User: The target is an AfsR/SARP family transcriptional regulator from Streptomyces, possibly just one domain of it, and the design is a minibinder.

Target sequence: MRFGVLGPLAVWTADGEPVPIPGAKVRALLAHLLVEPGRAVSVGRLVDELWGAALPDDPGNTLQGKVSQLRRALERAEPGGRELVVSGAGASGYLLRTGPGAVDAGRF

Starting binder: SRLREIAKRYYTPEEVELIMKAYESKKPLDPDTAKKLIEKFFKTPKERGEYTSVESALLVAIAMFGEEEGKRVLVKIITQ

Here is the predicted structure of the unmutated complex.
Amino acid sequence: MRFGVLGPLAVWTADGEPVPIPGAKVRALLAHLLVEPGRAVSVGRLVDELWGAALPDDPGNTLQGKVSQLRRALERAEPGGRELVVSGAGASGYLLRTGPGAVDAGRF
Amino acid sequence: SRLREIAKRYYTPEEVELIMKAYESKKPLDPDTAKKLIEKFFKTPKERGEYTSVESALLVAIAMFGEEEGKRVLVKIITQ
């Protein structure tokens, strides 16, 4: 799976098919994971980045729902796509496991 | 280096050396210069019908702005 910039964040399968990531919060979640390659982003940091002053009533549970939505979007695109979003132990948060980013640019 | 190869795709030789100097010295570019260069990085591929990887964009942003500011700038750009 490839993660790229067309201005906005864009996602493609290995075969070059577009992967829709529905929802502004889900796309923001993906963006925050992508800028920390191989490093878990804590639940607290993700909640702060996604909602800031507009916290939901149960931020941890709401975040779990967004992670679930992201996992489903990636799995619909490719078998095993949900496994790219890795849960850390306890409150460690989440990381995105990216494959080799060998292609620095490409045509769409 | 990977950063140099990425920068060569979008920047003049002078701009490449400016970016490489900032990266190697770990001293971010002046904010106005960094803003202009990062805007060019995103505008140029779009004009060519191309994309760049988030990994490439992150390397360039970190070189220009420093690690934490580069991450913040990139997230803001790609989520708009």

Where does the binder sit?

Advisor: Its short strand lies against the target around Val5 and the stretch from Asp104 to Phe108. Its last helix covers the target's Ala28, Ala31 and Val35, beside the charged Glu36, Arg39 and Arg45. All structures and outcomes here come from computation, and none has been checked by experiment.

User: Does E50R with Y51R hurt or help binding?

Advisor: The pair is predicted to hurt. Glu50, on the binder's strand, only grazes the target, as does its replacement. Tyr51 nestles against the target's Gly4, Leu6, Trp12, Gly106 and Phe108, with a backbone hydrogen bond to Gly106. Arginine keeps just Leu6 and Phe108, and nearby backbone bonds to the target's Phe3 and Asp104 disappear. Losing the ring is the likelier cause, though the substitutions come together.

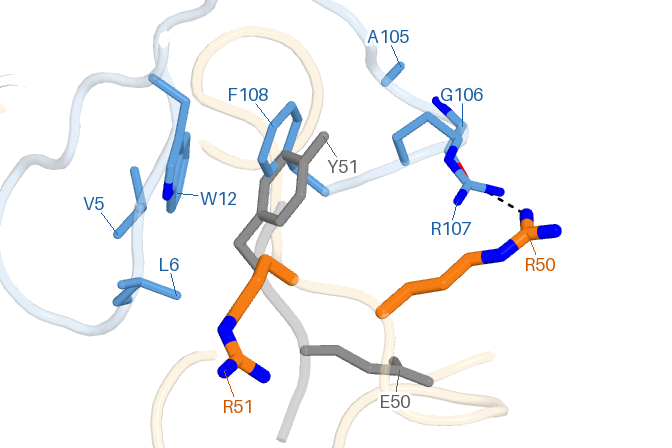
E50R and Y51R near the target's Leu6, Trp12 and Phe108, with old side chains gray, new ones orange and target residues blue. Dashes in these pictures mark polar contacts in a single prediction; a bond that most other predictions lack is treated as absent in the text.

User: Does the I6R variant bind more tightly or more loosely than the parent sequence?

Advisor: More loosely, in the prediction. Ile6, in the binder's first helix, rests against the target's Asp104. Arginine forms a salt bridge there and a hydrogen bond to the target's Val103 backbone, but the binder's Arg2, Ser53 and Ser56 all lose their bonds to Asp104. The newcomer seems to displace existing partners.

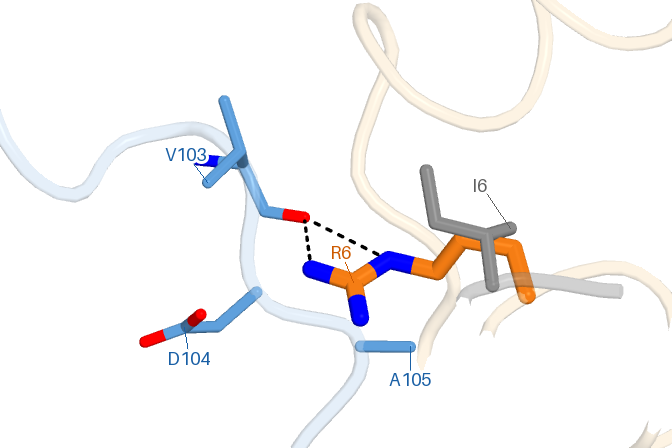
I6R beside the target's Val103, Asp104 and Ala105.

User: Would L74Y compromise the binder's hold?

Advisor: Yes, severely, by the prediction. Leu74, in the binder's last helix, lies against the target's Val35. The tyrosine variant cannot be placed reliably, so its contacts are unknown. A bulky, polar-tipped ring may fit this nonpolar spot poorly.

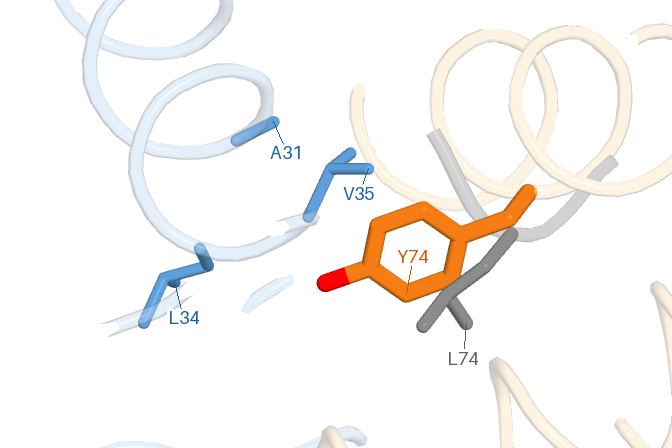
L74Y with the target's Ala31, Leu34 and Val35.

User: Is the Y51K variant a stronger binder than the parent sequence?

Advisor: No, it is computed to be weaker. Of the tyrosine's partners, lysine retains only the target's Trp12, and it brings a positive charge near the target's Arg2. Several binder contacts with the target's Asp104 also go. This single substitution suggests that the site prefers a broad ring to a flexible, positive chain.

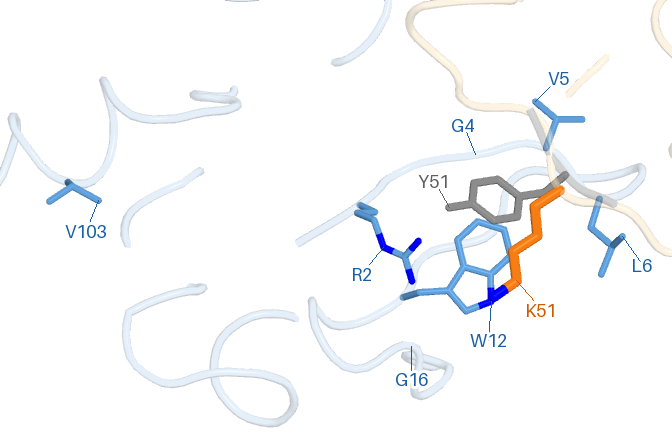
Y51K among the target's Arg2, Gly4, Leu6 and Trp12.

User: Should I expect R9E with K71N to leave binding intact or change it?

Advisor: Expect a large change for the worse. Arg9, in the binder's first helix, just brushes the target's Ala105. Lys71, in its last helix, contacts the target's Val35 and forms a salt bridge with Glu36, despite the like charge of Arg39 nearby. No dependable arrangement emerges for the variant. Removing positive charge near an acidic surface could matter, but neither substitution can be singled out.

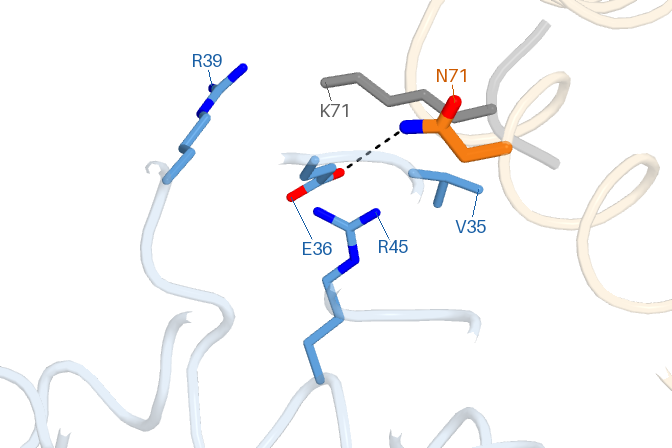
K71N near the target's Val35, Glu36, Arg39 and Arg45.

User: Does L74F strengthen the binder's hold?

Advisor: No, predicted binding gets weaker. Phenylalanine keeps leucine's contact with the target's Val35 and reaches Val5, while the binder's Arg9 gains a salt bridge to Asp104. However, the binder's Thr79 leaves the target's Ala28, and its Ile6 leaves Asp104. Both rings tried here do worse than leucine, suggesting that their bulk disturbs the helix's seating.

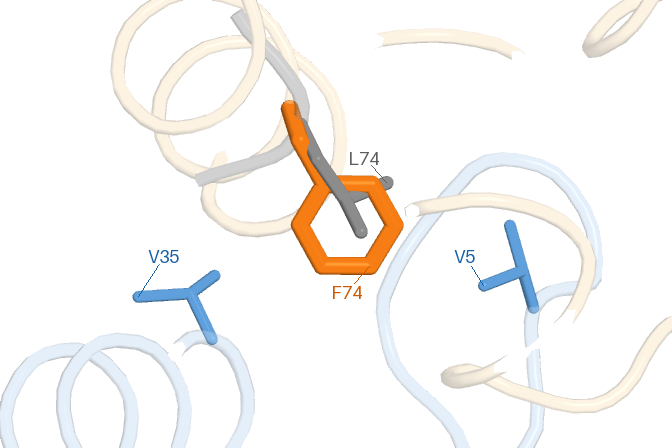
L74F with the target's Val5 and Val35.

User: Does I78M hurt or help?

Advisor: It helps, according to the prediction. Near the end of the binder's last helix, methionine keeps isoleucine's packing against the target's Val5, Leu9 and Ala31, and the backbone bond to Leu9. The binder's Val54 now reaches the target's Val5, and its Ile77 reaches Gly7, although Ile6 slips off Asp104. A flexible, unbranched side chain may settle more easily into this hydrophobic patch. Met78 joins the parent sequence.

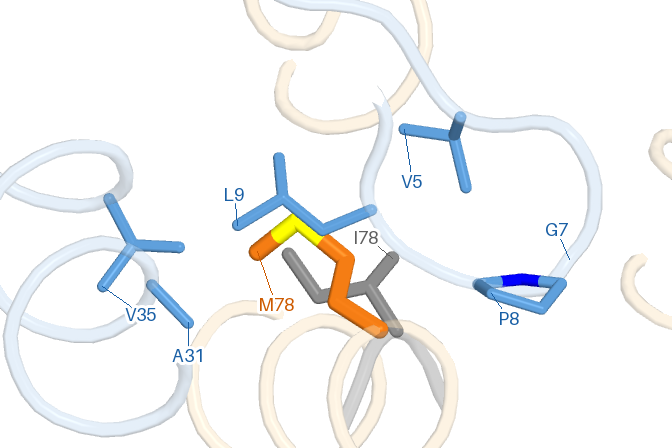
I78M among the target's Val5, Leu9 and Ala31.

User: Is binding tighter or looser with I77T?

Advisor: Tighter, as modelled. At this neighbouring helix position, both side chains touch the target's Gly7, and the binder's Ile6 regains the target's Asp104. A smaller, more polar residue may suit a spot beside glycine's exposed backbone, but the contacts offer little explanation. Thr77 is carried forward too.

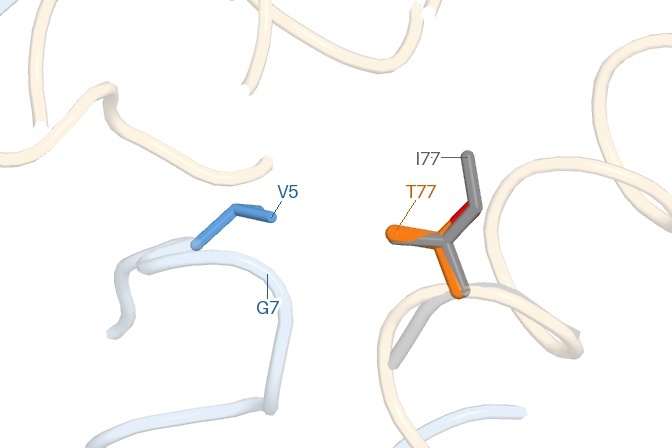
I77T beside the target's Val5 and Gly7.

User: Would T52I with S56D compromise the hold?

Advisor: Yes, the prediction is a weaker hold. The binder's strand keeps its backbone bond from position 52 to the target's Val5. Ser56, in the following helix, hydrogen-bonds to both side chain and backbone of the target's Asp104, whereas aspartate makes no lasting contact. The binder's Tyr51 also loses the target's Gly106. Repulsion between the aspartates is plausible, though untested separately.

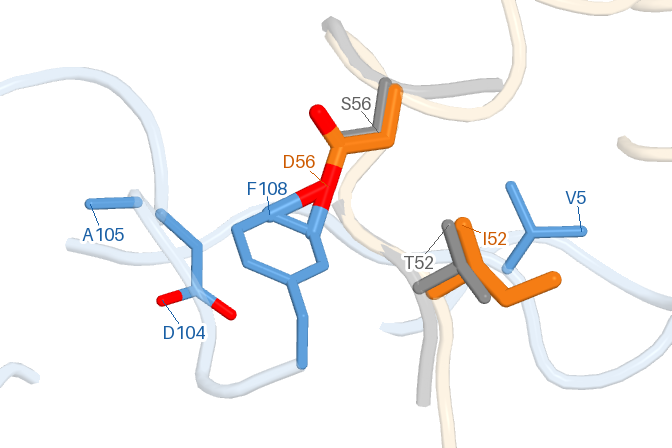
T52I and S56D near the target's Val5, Asp104 and Ala105.

User: Is the variant with P45L and M64A stronger than the parent sequence?

Advisor: No, it is predicted to be weaker. Neither Pro45, in the binder's third helix, nor Met64, in its fourth, steadily touches the target. Leu45 reaches the target's Leu6, while Ala64 stays clear. Meanwhile the binder's Ile6, Ser53 and Ser56 lose contacts around the target's Val103 and Asp104. Either substitution might alter the binder's own shape.

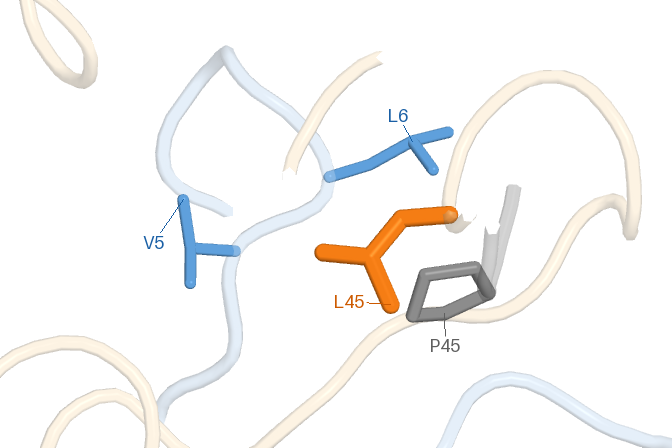
P45L near the target's Val5 and Leu6.

User: Should F41L with T52I leave binding intact or change it?

Advisor: The prediction is a change for the better. Position 41, in the binder's third helix, has no persistent target contact before or after, and Ile52 keeps threonine's backbone bond to the target's Val5. The contacts don't explain the gain, and neither substitution can claim it alone. Isoleucine's presence here does cast further suspicion on S56D in the earlier pair. Leu41 and Ile52 both enter the parent sequence.

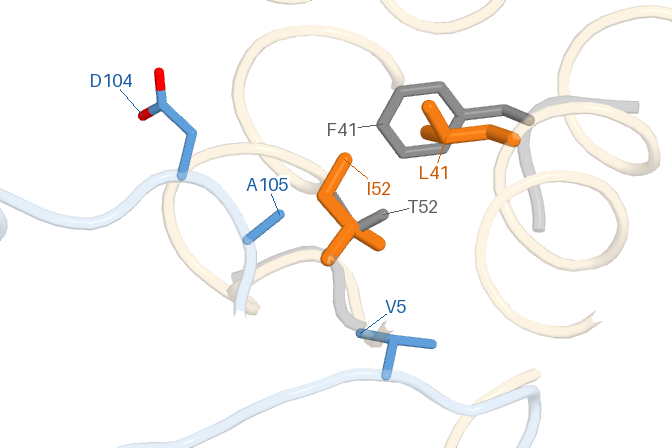
F41L and T52I with the target's Val5, Asp104 and Ala105.

User: Does F42G strengthen the hold?

Advisor: No, computed binding weakens. Phe42, in the binder's third helix, presses against the target's Val5, while glycine merely skims Leu6 and Gly7. Removing the ring probably leaves a hydrophobic gap, and glycine may also loosen the helix.

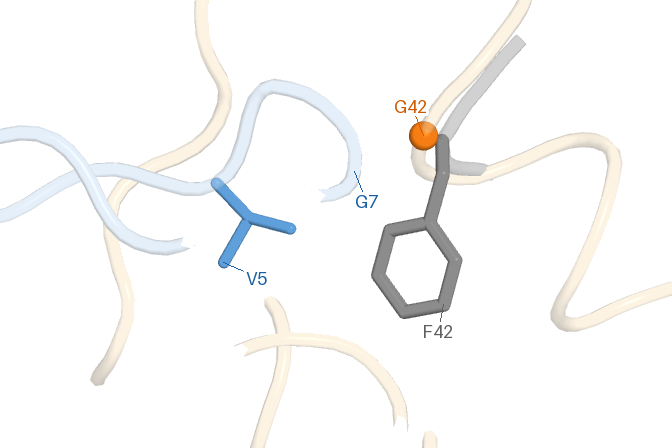
F42G beside the target's Val5 and Gly7.

User: Does I52F hurt or help?

Advisor: It is predicted to hurt badly. The backbone bond to the target's Val5 survives, but the binder's adjacent Tyr51 loses the target's Gly4 and Arg107. Threonine and isoleucine both branch at the beta carbon, which suits strands, and a large ring may instead push this strand out of position.

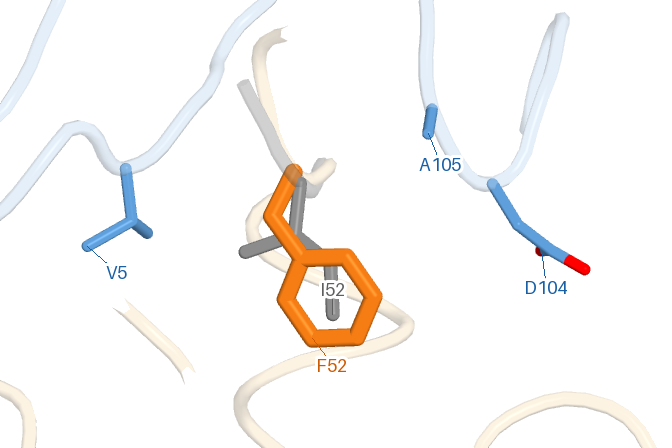
I52F with the target's Val5, Asp104 and Ala105.

User: Does the variant with I52Q and S53D bind more tightly or more loosely?

Advisor: Far more loosely, in the model. Glutamine gives up the backbone bond to the target's Val5 and only grazes Phe3. Ser53, also on the binder's strand, bonds to the backbone of the target's Val103 and Asp104, while aspartate holds neither. The binder shifts, bringing its Leu41, Phe42 and Ala57 onto the target's Leu6. Lost branching and an acid near Asp104 could each contribute.

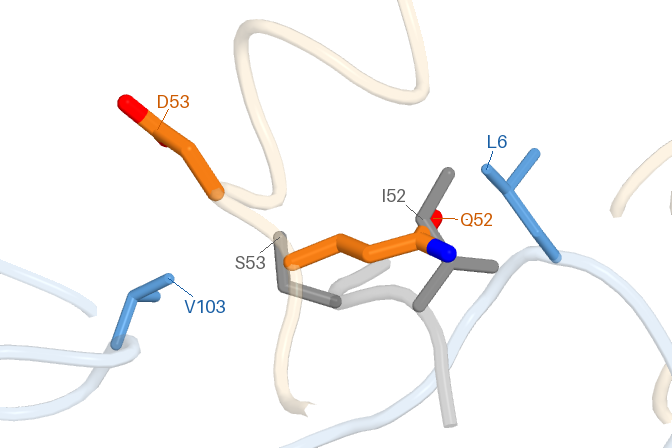
I52Q and S53D near the target's Leu6 and Val103, with the old binder overlaid on the new pose.

User: Would A57D compromise the hold?

Advisor: Yes, a large loss is predicted. Ala57, in the binder's fourth helix, lightly touches the target's Val5. Aspartate lies against Val5 and Leu6, but the binder moves: its Phe42 trades Val5 for Gly7 and Pro8, and its Gly49 loses a backbone bond to the target's Phe108. This nonpolar spot probably accommodates neither the charge nor the extra size well.

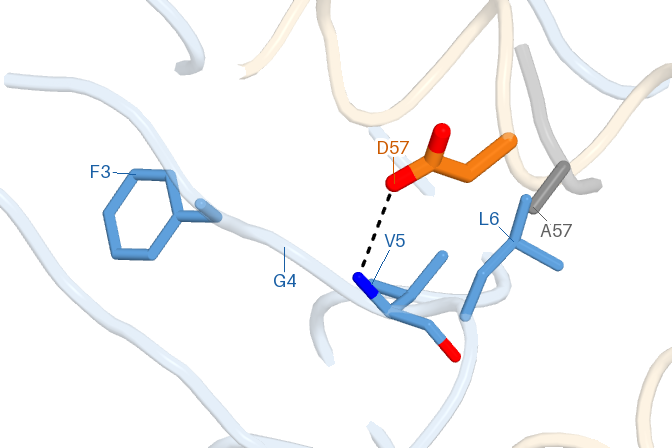
A57D beside the target's Phe3, Gly4, Val5 and Leu6.

User: Is the variant with I6T and I52Y stronger than the parent sequence?

Advisor: No, it is computed to be much weaker. The binder's Thr6 loses isoleucine's contact with the target's Asp104, and its Tyr52 exchanges the backbone bond to Val5 for packing against Leu6. The binder shifts, pulling its Phe42 off Val5 and its Tyr51 off Gly4. This echoes the trouble with phenylalanine at position 52, though I6T may share the responsibility.

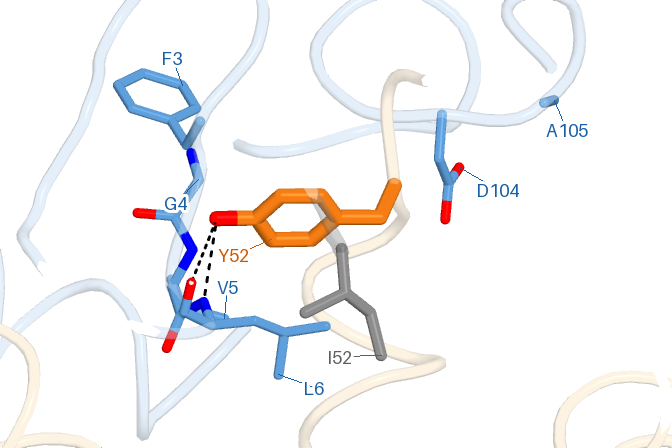
I52Y with the target's Val5, Leu6 and Asp104.

User: Which design comes out best overall?

Advisor: The one carrying F41L, T52I, I77T and I78M. It is predicted to bind far better than the starting design, with a confidently modelled interface.

Final binder: SRLREIAKRYYTPEEVELIMKAYESKKPLDPDTAKKLIEKLFKTPKERGEYISVESALLVAIAMFGEEEGKRVLVKTMTQ

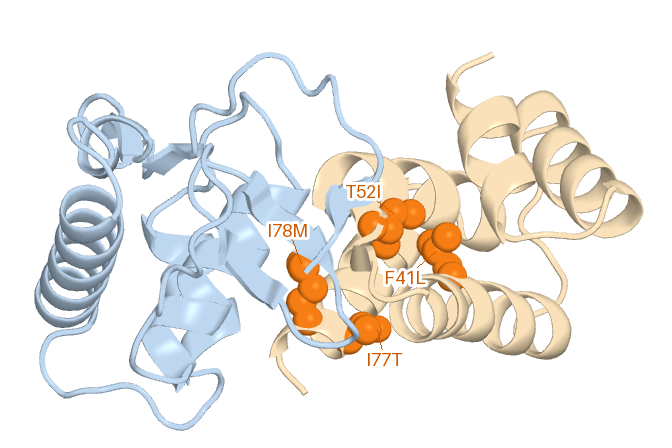
The final complex, with the target pale blue, the binder pale orange and the side chains that differ from the start as orange spheres.

User: What does this target want from a binder?

Advisor: The predictions favor a strand held by backbone hydrogen bonds, with aromatic Tyr51 against the target's Leu6 and Trp12, and a beta-branched residue at binder position 52. They favor nonpolar cover around the target's Val5, Leu9, Ala31 and Val35, supplied by the binder's Phe42, Leu74 and flexible Met78, with small Ala57 and Thr77 alongside. The best design also keeps its Arg2, Ser53 and Ser56 around the target's Asp104, and pairs its Lys71 with Glu36 and its Glu68 with Arg45.

They disfavor positive side chains at binder positions 6 and 51, rings at 52 and 74, glycine at 42 and aspartate at 57. Acids at 53 and 56 look risky too, though each appears only in a pair. A new contact seems to be worth little when it unseats those already in place.